# Sequence changes in a nanobody designed against KilR

The target was the killing protein KilR from Enterobacterales.

Target sequence: MQFYGTTHLPRDNVQPGMLVRHKGRTWRASANVMQGLYLDSLAVKTRVTDELIEVCLDHRGQPATH

Starting nanobody, numbered sequentially rather than by an antibody scheme: EVQLVESGGGLVQPGGSLRLSCAASGFTFTKNDYIHWVRRAPGKGEELVARLSLYDGRTYYADSVKGRFTISADISKNTAYLQMNSLRVEDTAVYYCARMEFYSPGSPGPGYSVHWGQGTLVTVSS

The predicted pose of the binder on its target:
Amino acid sequence: MQFYGTTHLPRDNVQPGMLVRHKGRTWRASANVMQGLYLDSLAVKTRVTDELIEVCLDHRGQPATH
Amino acid sequence: EVQLVESGGGLVQPGGSLRLSCAASGFTFTKNDYIHWVRRAPGKGEELVARLSLYDGRTYYADSVKGRFTISADISKNTAYLQMNSLRVEDTAVYYCARMEFYSPGSPGPGYSVHWGQGTLVTVSS
Repeated sequence: MQFYGTTHLPRDNVQPGMLVRHKGRTWRASANVMQGLYLDSLAVKTRVTDELIEVCLDHRGQPATH
Repeated sequence: EVQLVESGGGLVQPGGSLRLSCAASGFTFTKNDYIHWVRRAPGKGEELVARLSLYDGRTYYADSVKGRFTISADISKNTAYLQMNSLRVEDTAVYYCARMEFYSPGSPGPGYSVHWGQGTLVTVSS
């Protein structure tokens, strides 16, 4: 996984498909709903309600997606 | 209405320095903005050179420019800068300033927008 830095976004700005750094791992955002932001990493799933989310960036400085 | 205008490009010898400016009009830089310098060399794709987050002040530099280039902003002048030192022939490119901002949910699209300037040419040649 190649990273070009990260940025912190309000949780409401995170779109499905964005790559998220959380608890030392990189996750793919799968859903962003009232209950929280759902994250997937391989077979592991979790939900976060943090106000700010660390989002990975691509080679143009835009949100990285997968 | 919203414009970014780059300036400060030109012809310079290897080892020289240039300072690029990116003046914003039609909006004021805020803590929700991210400023990028992106370059396009002849016949090549775009390359992110440097990024500045106005939210937390973090910077990013491409490995090819790290230690030689410095991105900054002067909010009171609504202007961003790229200081380029120790220039090399491979730095020859059109340099674009870009502003990225993120939206709250409810807007169609990717959740952010990017505004680009028209670019300024930097030529590094003996």

Every structure and binding outcome reported here came from computational prediction, and none was measured.

## 1. Arg51Gly + Tyr112Arg

Arg51Gly in the binder's CDR2, together with Tyr112Arg in CDR3, was predicted to be damaging relative to the starting design. The pair removed a positive charge from one loop and added one to the other. Neither design could be placed reliably on the target, so no contacts explained the difference. The starting design remained the baseline.

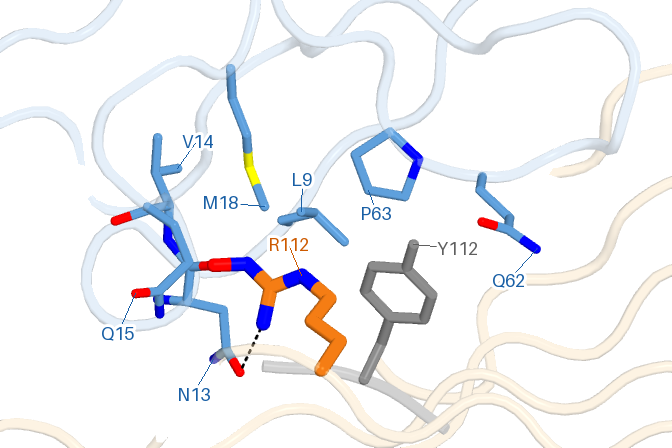
Tyr112Arg, with the old side chain in gray, the new one in orange and target residues, including Met18, Gln62 and Pro63, in blue. Each close-up shows one of several predicted models, with close polar atoms joined by dashes; the discussion ignores those that don't recur across predictions.

## 2. Arg51Ser + Tyr55Pro

The CDR2 changes Arg51Ser + Tyr55Pro were predicted to be tolerated, with no clear gain or loss. With a small polar residue replacing arginine and a rigid one replacing tyrosine, the binding mode was still unresolved. Neither change was kept.

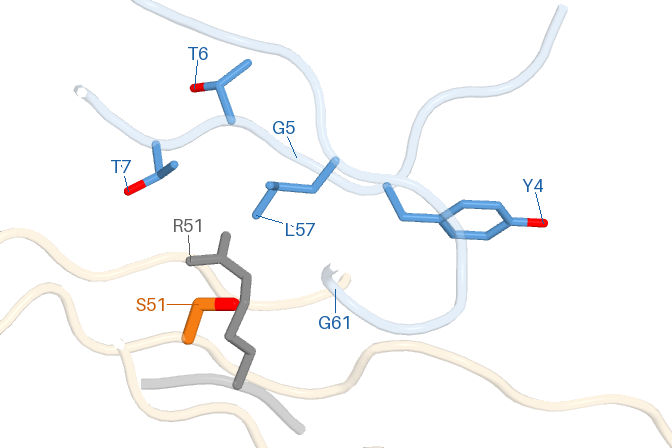
Arg51Ser, shown with target residues including Tyr4, Thr6 and Leu57.

## 3. Arg51Thr + Pro105Ala

Combining Arg51Thr in CDR2 with Pro105Ala in CDR3 was predicted to be advantageous, and this variant became the baseline. The binder now took a well-defined position on the target. Its Thr51 grazed target Thr6 and Leu57, while its Ala105 rested against target Asn32 and formed a backbone-to-backbone hydrogen bond with target Asp12.

Proline lacks an amide hydrogen and restricts the backbone, so alanine may have allowed that pairing. The contributions of the two changes could not be separated.

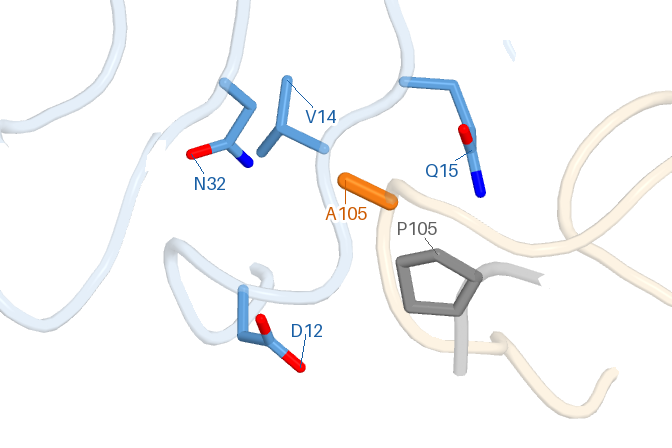
Pro105Ala with target Asp12, Val14, Gln15 and Asn32, the earlier binder superimposed on the variant's pose.

## 4. Ser104Pro

Ser104Pro, in CDR3, was predicted to be advantageous and was carried forward. Binder Ser104 had hydrogen-bonded to target Asp12 and made a backbone hydrogen bond with target Gln15. Proline gave up the former and kept the latter, and the neighboring binder Tyr103 gained its own backbone bond to Gln15. The ring may have held the loop in a shape suited to this stretch of the target, outweighing the lost bond.

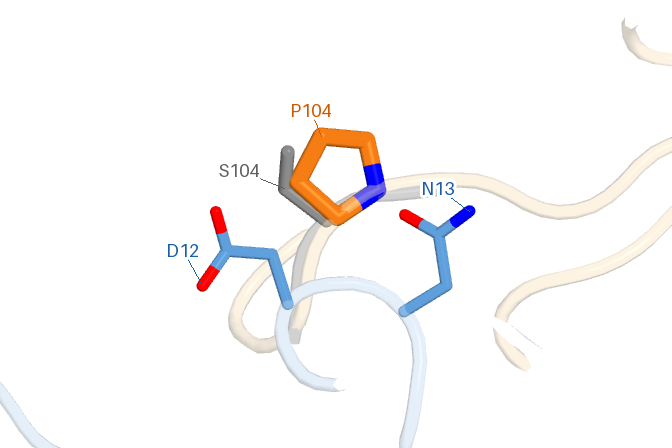
Ser104Pro beside target Asp12 and Asn13.

## 5. Pro104Tyr + Tyr112Asp

The CDR3 pair Pro104Tyr + Tyr112Asp was predicted to be severely damaging and was discarded. In the baseline, binder Pro104 made a backbone hydrogen bond with target Gln15, and binder Tyr112 lay against target Gln62 and Pro63, hydrogen-bonding to the glutamine. The variant had no dependable placement. Loosening the loop, or exchanging an aromatic packing surface for a short charged group, could each have been responsible.

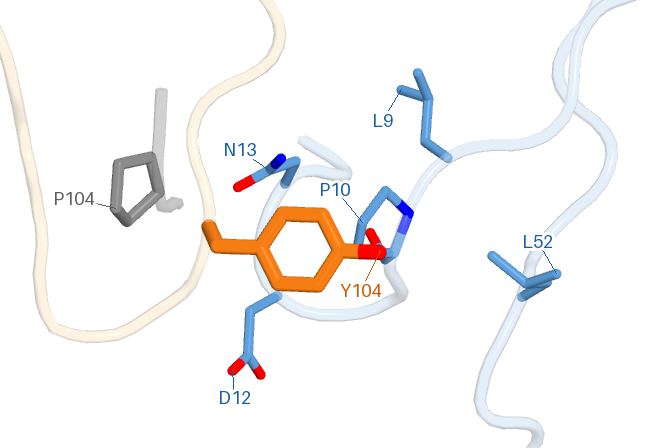
Pro104Tyr overlaid on the baseline pose, with target residues including Pro10, Asp12 and Asn13.

## 6. Ser53Lys + Val114Ile

Ser53Lys in CDR2 and Val114Ile in CDR3 were together predicted to be highly damaging, leaving the baseline unchanged. Binder Ser53 had only brushed target Thr7, as had binder Val114 with target Gln62, and the variant's binding mode was uncertain. Both replacements were larger and might have crowded the interface, but such light contacts did not explain so large a decline.

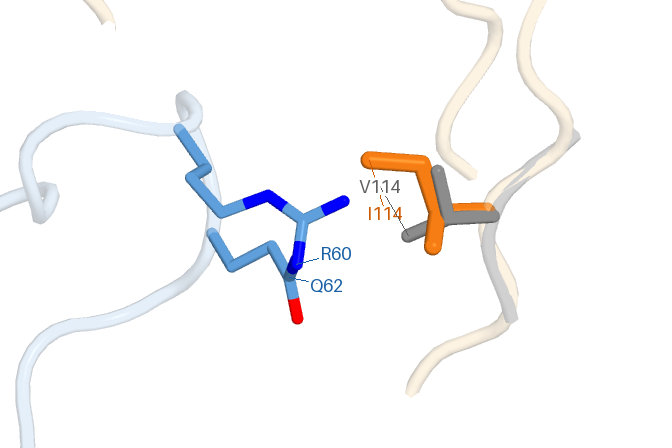
Val114Ile with target Arg60 and Gln62.

## 7. Tyr112Trp

On its own, the CDR3 change Tyr112Trp was predicted to be advantageous, and it joined the baseline. Like tyrosine, tryptophan hydrogen-bonded to target Gln62 and lay against target Pro63, but its other packing contact moved from Gln62 to target Met18. The larger indole probably covered the nonpolar methionine and proline surfaces better while still offering a hydrogen-bond donor. The gain came although binder Pro104 lost its backbone bond to target Gln15.

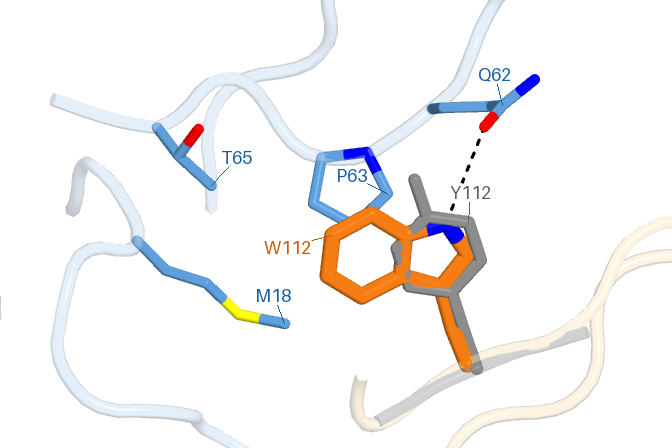
Tyr112Trp among target Met18, Gln62, Pro63 and Thr65.

## 8. Tyr34Phe + Tyr103Val

For Tyr34Phe in CDR1 with Tyr103Val in CDR3, the predicted effect was severely damaging, and neither was retained. Binder Tyr34 had contacted target Leu9 and hydrogen-bonded to the backbone of target His8, while binder Tyr103 had made a backbone bond with target Gln15. No reliable complex emerged for the variant.

Phenylalanine lacks the hydroxyl that presumably bonded to target His8, and β-branched valine could have altered the CDR3 backbone. Either might have accounted for the result.

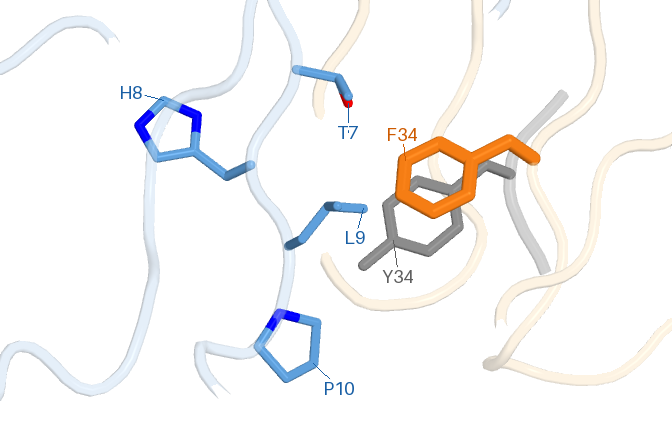
Tyr34Phe alongside target Thr7, His8, Leu9 and Pro10.

## 9. Arg58Tyr + Phe102Ser

Arg58Tyr in CDR2 plus Phe102Ser in CDR3 was predicted to be advantageous, and both changes entered the baseline. Binder Arg58 had packed only against target His8, whereas tyrosine lay along the target strand at Thr6, Thr7 and His8 and hydrogen-bonded to Thr6. At binder position 102, serine lost phenylalanine's contact with target Pro63 but kept the packing against target Leu9 and Asn13. It also retained the backbone bond to Asn13 and added further hydrogen bonding to that residue.

Elsewhere, binder Tyr34 gained packing with target Thr7 and His8, and binder Leu48 with target His59. Binder Tyr60 lost its bond to the backbone of target Tyr4, and binder Met100 its contact with target Gln62. Broader coverage of the strand and a polar partner for the asparagine were both plausible sources of the net gain.

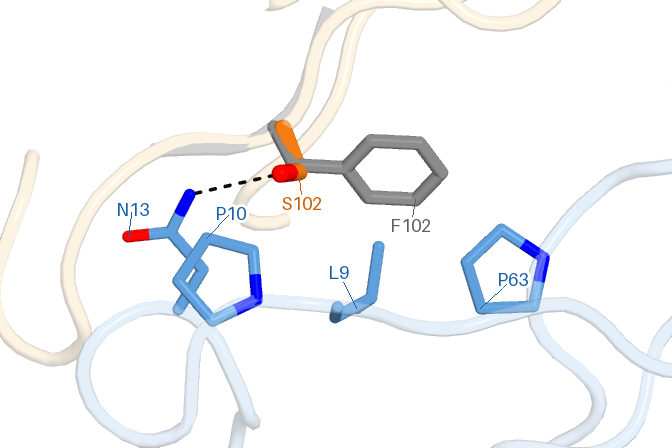
Phe102Ser with target Leu9, Pro10, Asn13 and Pro63.

## 10. Ala105Glu

The single CDR3 change Ala105Glu was predicted to be strongly damaging, so alanine stayed. Glutamate preserved the backbone pairing with target Asp12 but no longer rested against target Asn32. Binder Ser102 also lost its backbone bond to target Asn13, and binder Tyr60 its packing with target Thr6. A long acidic side chain may have been repelled by Asp12, or may have fitted poorly where a methyl group had sufficed.

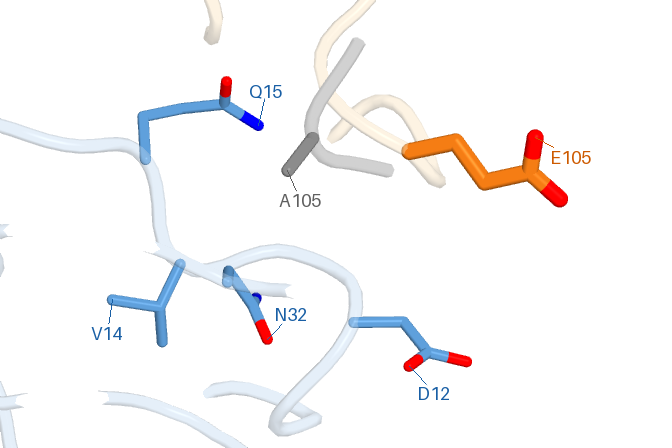
Ala105Glu near target Asp12, Val14, Gln15 and Asn32.

## 11. Tyr58Arg + Pro104Gly

Tyr58Arg + Pro104Gly, spanning CDR2 and CDR3, was predicted to be severely damaging and was dropped. The restored binder Arg58 contacted and hydrogen-bonded to target His8 but lacked tyrosine's interactions with target Thr6 and Thr7. Binder Gly104 made a backbone bond with target Asn13, where proline had only skimmed target Asp12, Asn13 and Gln15.

Binder Trp112 gained packing with target Gln62, but binder Leu48 and Thr51 lost theirs with target His59 and Leu57, respectively, and binder Asp56 lost its hydrogen bond to target His8. Reduced strand coverage and a more flexible CDR3 may both have contributed.

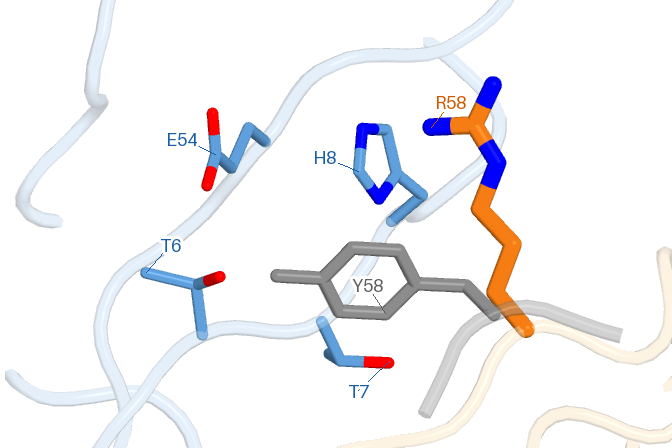
Tyr58Arg with target Thr6, Thr7, His8 and Glu54.

## 12. Tyr34Lys + Ser53Tyr

Introducing Tyr34Lys in CDR1 and Ser53Tyr in CDR2 was predicted to be highly damaging, and the baseline stood. Binder Tyr34 had covered target Thr7, His8 and Leu9 and bonded to the His8 backbone, while binder Ser53 had lightly touched Thr7 and His8. The variant could not be positioned with confidence. Lysine was unlikely to reproduce the ring's packing, and a bulky residue at binder position 53 might have obstructed the same strand, although neither was tested alone.

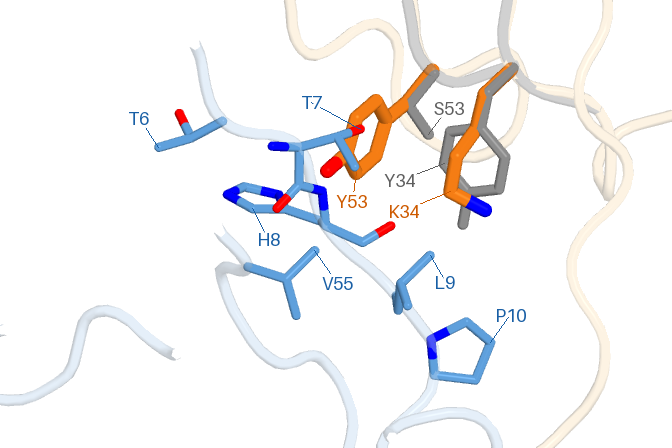
Tyr34Lys + Ser53Tyr overlaid on the baseline pose, with target residues including Thr7, His8 and Leu9.

## 13. Pro104Ser

The CDR3 reversion Pro104Ser was predicted to be strongly damaging, and proline was retained. Serine made backbone hydrogen bonds with target Asn13 and Gln15, residues that proline had hardly contacted. However, binder Tyr34, Asp56 and Tyr60 lost packing with target Thr7, His8 and Thr6, respectively.

Together with variant 4, this suggested that proline acted through loop shape, helping the rest of the binder sit against the target strand. Added local hydrogen bonds did not guarantee a better predicted interface.

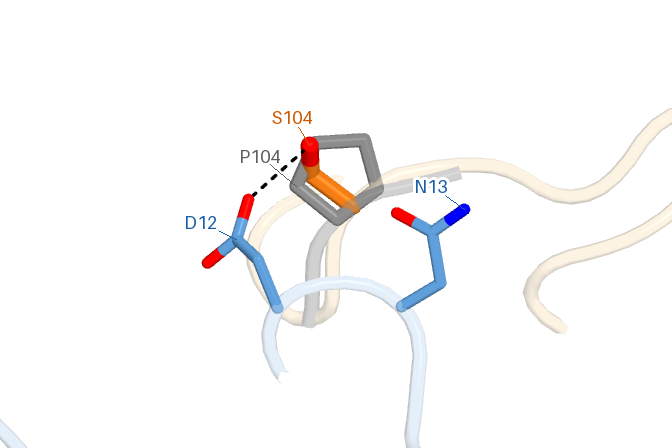
Pro104Ser beside target Asp12 and Asn13.

## 14. Pro110Tyr + Trp112Met

Within CDR3, Pro110Tyr + Trp112Met was predicted to be severely damaging and was not adopted. Binder Tyr110 packed against target Gln15, which proline had only grazed. Binder Met112 kept the contact with target Pro63 and reached target Leu9, but lacked tryptophan's packing with target Met18 and its hydrogen bond to target Gln62.

Binder Tyr34 and Ser102 also lost packing with target His8 and Asn13, respectively, and binder Tyr103 lost its backbone bond to Gln15. A flexible nonpolar chain may have been a poor substitute for the indole, though removing the proline could also have reshaped the loop.

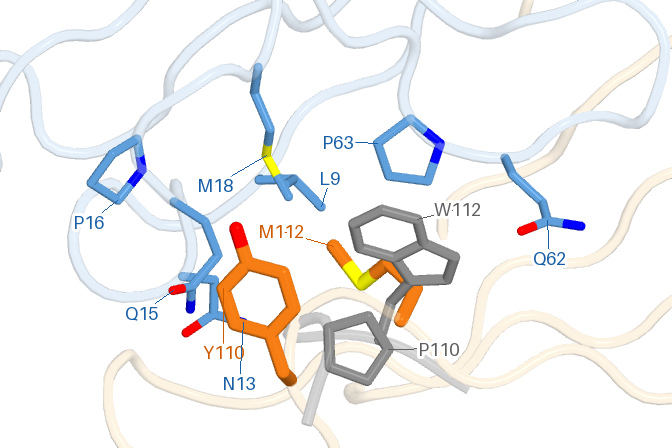
Pro110Tyr + Trp112Met with target residues including Leu9, Gln15, Met18, Gln62 and Pro63.

## 15. Tyr103Asp + Ala105Thr

The variant carrying Tyr103Asp + Ala105Thr in CDR3 was predicted to be highly damaging and was set aside. In the baseline, binder Tyr103 and Ala105 made backbone hydrogen bonds with target Gln15 and Asp12, respectively, and the alanine also touched target Asn32. The new complex was too uncertain for contacts to be assigned. Added negative charge near Asp12, or a branched side chain in place of alanine, may have disturbed the backbone pairing.

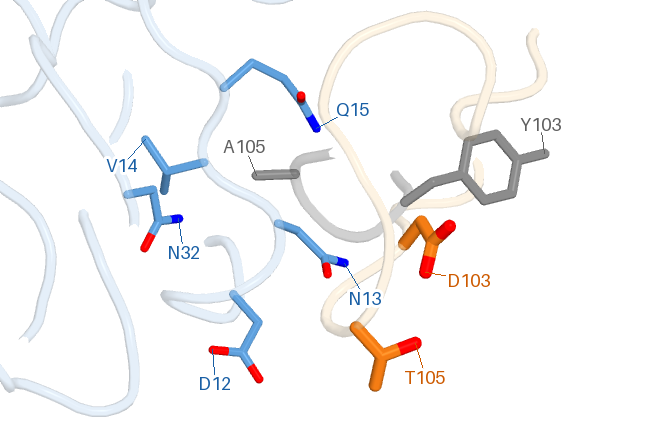
Tyr103Asp + Ala105Thr overlaid on the baseline pose, with target residues including Asp12, Gln15 and Asn32.

## 16. Tyr58Thr + Ser102Gln

Pairing Tyr58Thr in CDR2 with Ser102Gln in CDR3 was predicted to be strongly damaging, so the baseline was kept. Binder Tyr58 had spanned target Thr6 to His8, and binder Ser102 had fitted against target Leu9 and Asn13, hydrogen-bonding to the latter. The variant had no well-defined binding mode. Threonine was probably too short to cover the strand. Glutamine may have misplaced its polar group, but size alone was a weak explanation because phenylalanine had earlier fitted there.

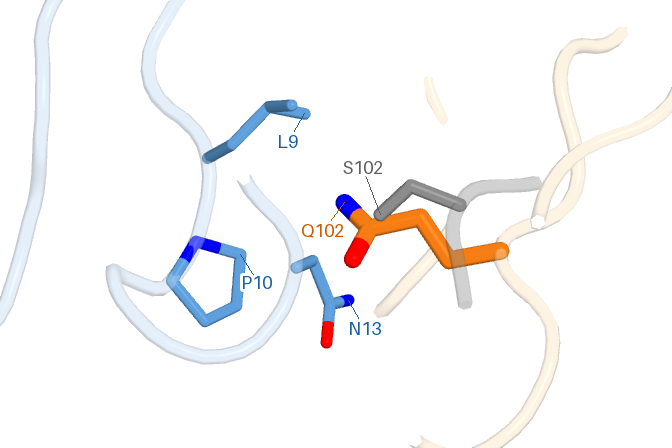
Ser102Gln overlaid on the baseline pose, with target Leu9, Pro10 and Asn13.

## 17. Gly111Asn

Gly111Asn in CDR3 was predicted to be tolerated, leaving the design essentially level with the baseline, and was not carried forward. Asparagine packed against target Gln15, which glycine had scarcely reached. The position appeared to have room for a side chain, but the added contact brought no clear predicted benefit.

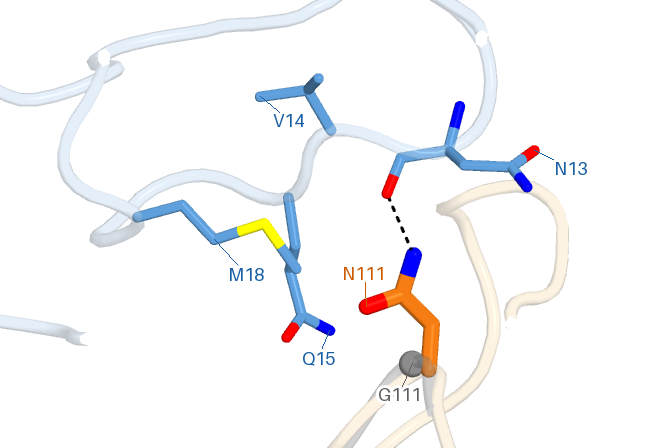
Gly111Asn with target Asn13, Val14, Gln15 and Met18.

## Final design and target preferences

The best design overall was variant 9, which carried Arg51Thr + Arg58Tyr + Phe102Ser + Ser104Pro + Pro105Ala + Tyr112Trp. Together these changes were predicted to be highly advantageous relative to the start, and the interface was modelled with confidence.

Final sequence: EVQLVESGGGLVQPGGSLRLSCAASGFTFTKNDYIHWVRRAPGKGEELVATLSLYDGYTYYADSVKGRFTISADISKNTAYLQMNSLRVEDTAVYYCARMESYPAGSPGPGWSVHWGQGTLVTVSS

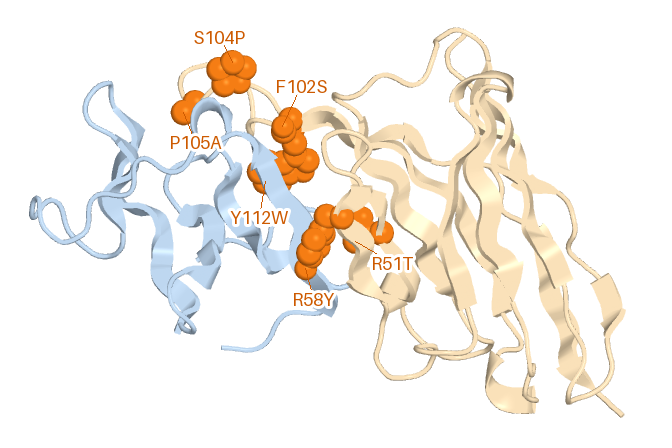
The whole final complex, with the target in pale blue, the binder in pale orange and side chains that differ from the start as orange spheres.

The predictions favored aromatic, hydrogen-bonding side chains along the target strand from Tyr4 to Leu9, supplied by binder Tyr34, Tyr58 and Tyr60. Nearby, binder Asp56 bonded to target His8, binder Tyr55 contacted target Leu52, and binder Thr51 met target Leu57. Against target Asp12 to Gln15, they favored a CDR3 shaped for backbone hydrogen bonding, with small polar Ser102, Tyr103, rigid Pro104 and compact Ala105. At binder position 112 they preferred tryptophan, which spanned target Met18 and Pro63 while bonding to target Gln62. The preferences at 104, 105 and 112 had the firmest support, because single changes isolated them.

The target loop from His59 to Pro63 was also held by binder His36, Met100 and Val114 and by framework Val38, Glu46, Leu48 and Trp116, with Glu46 forming a salt bridge to target Arg60. Apart from Val114, these were never varied, so their roles rested on modelled contacts alone.

The predictions disfavored replacing binder Pro104 or placing glutamate at 105. Less certainly, since those changes came in pairs, they argued against large residues at binder position 53 and against giving up Tyr34, Tyr58, Tyr103 or the aromatic ring at 112. Overall, they favored keeping CDR3 in shape and the target strand covered over adding isolated contacts.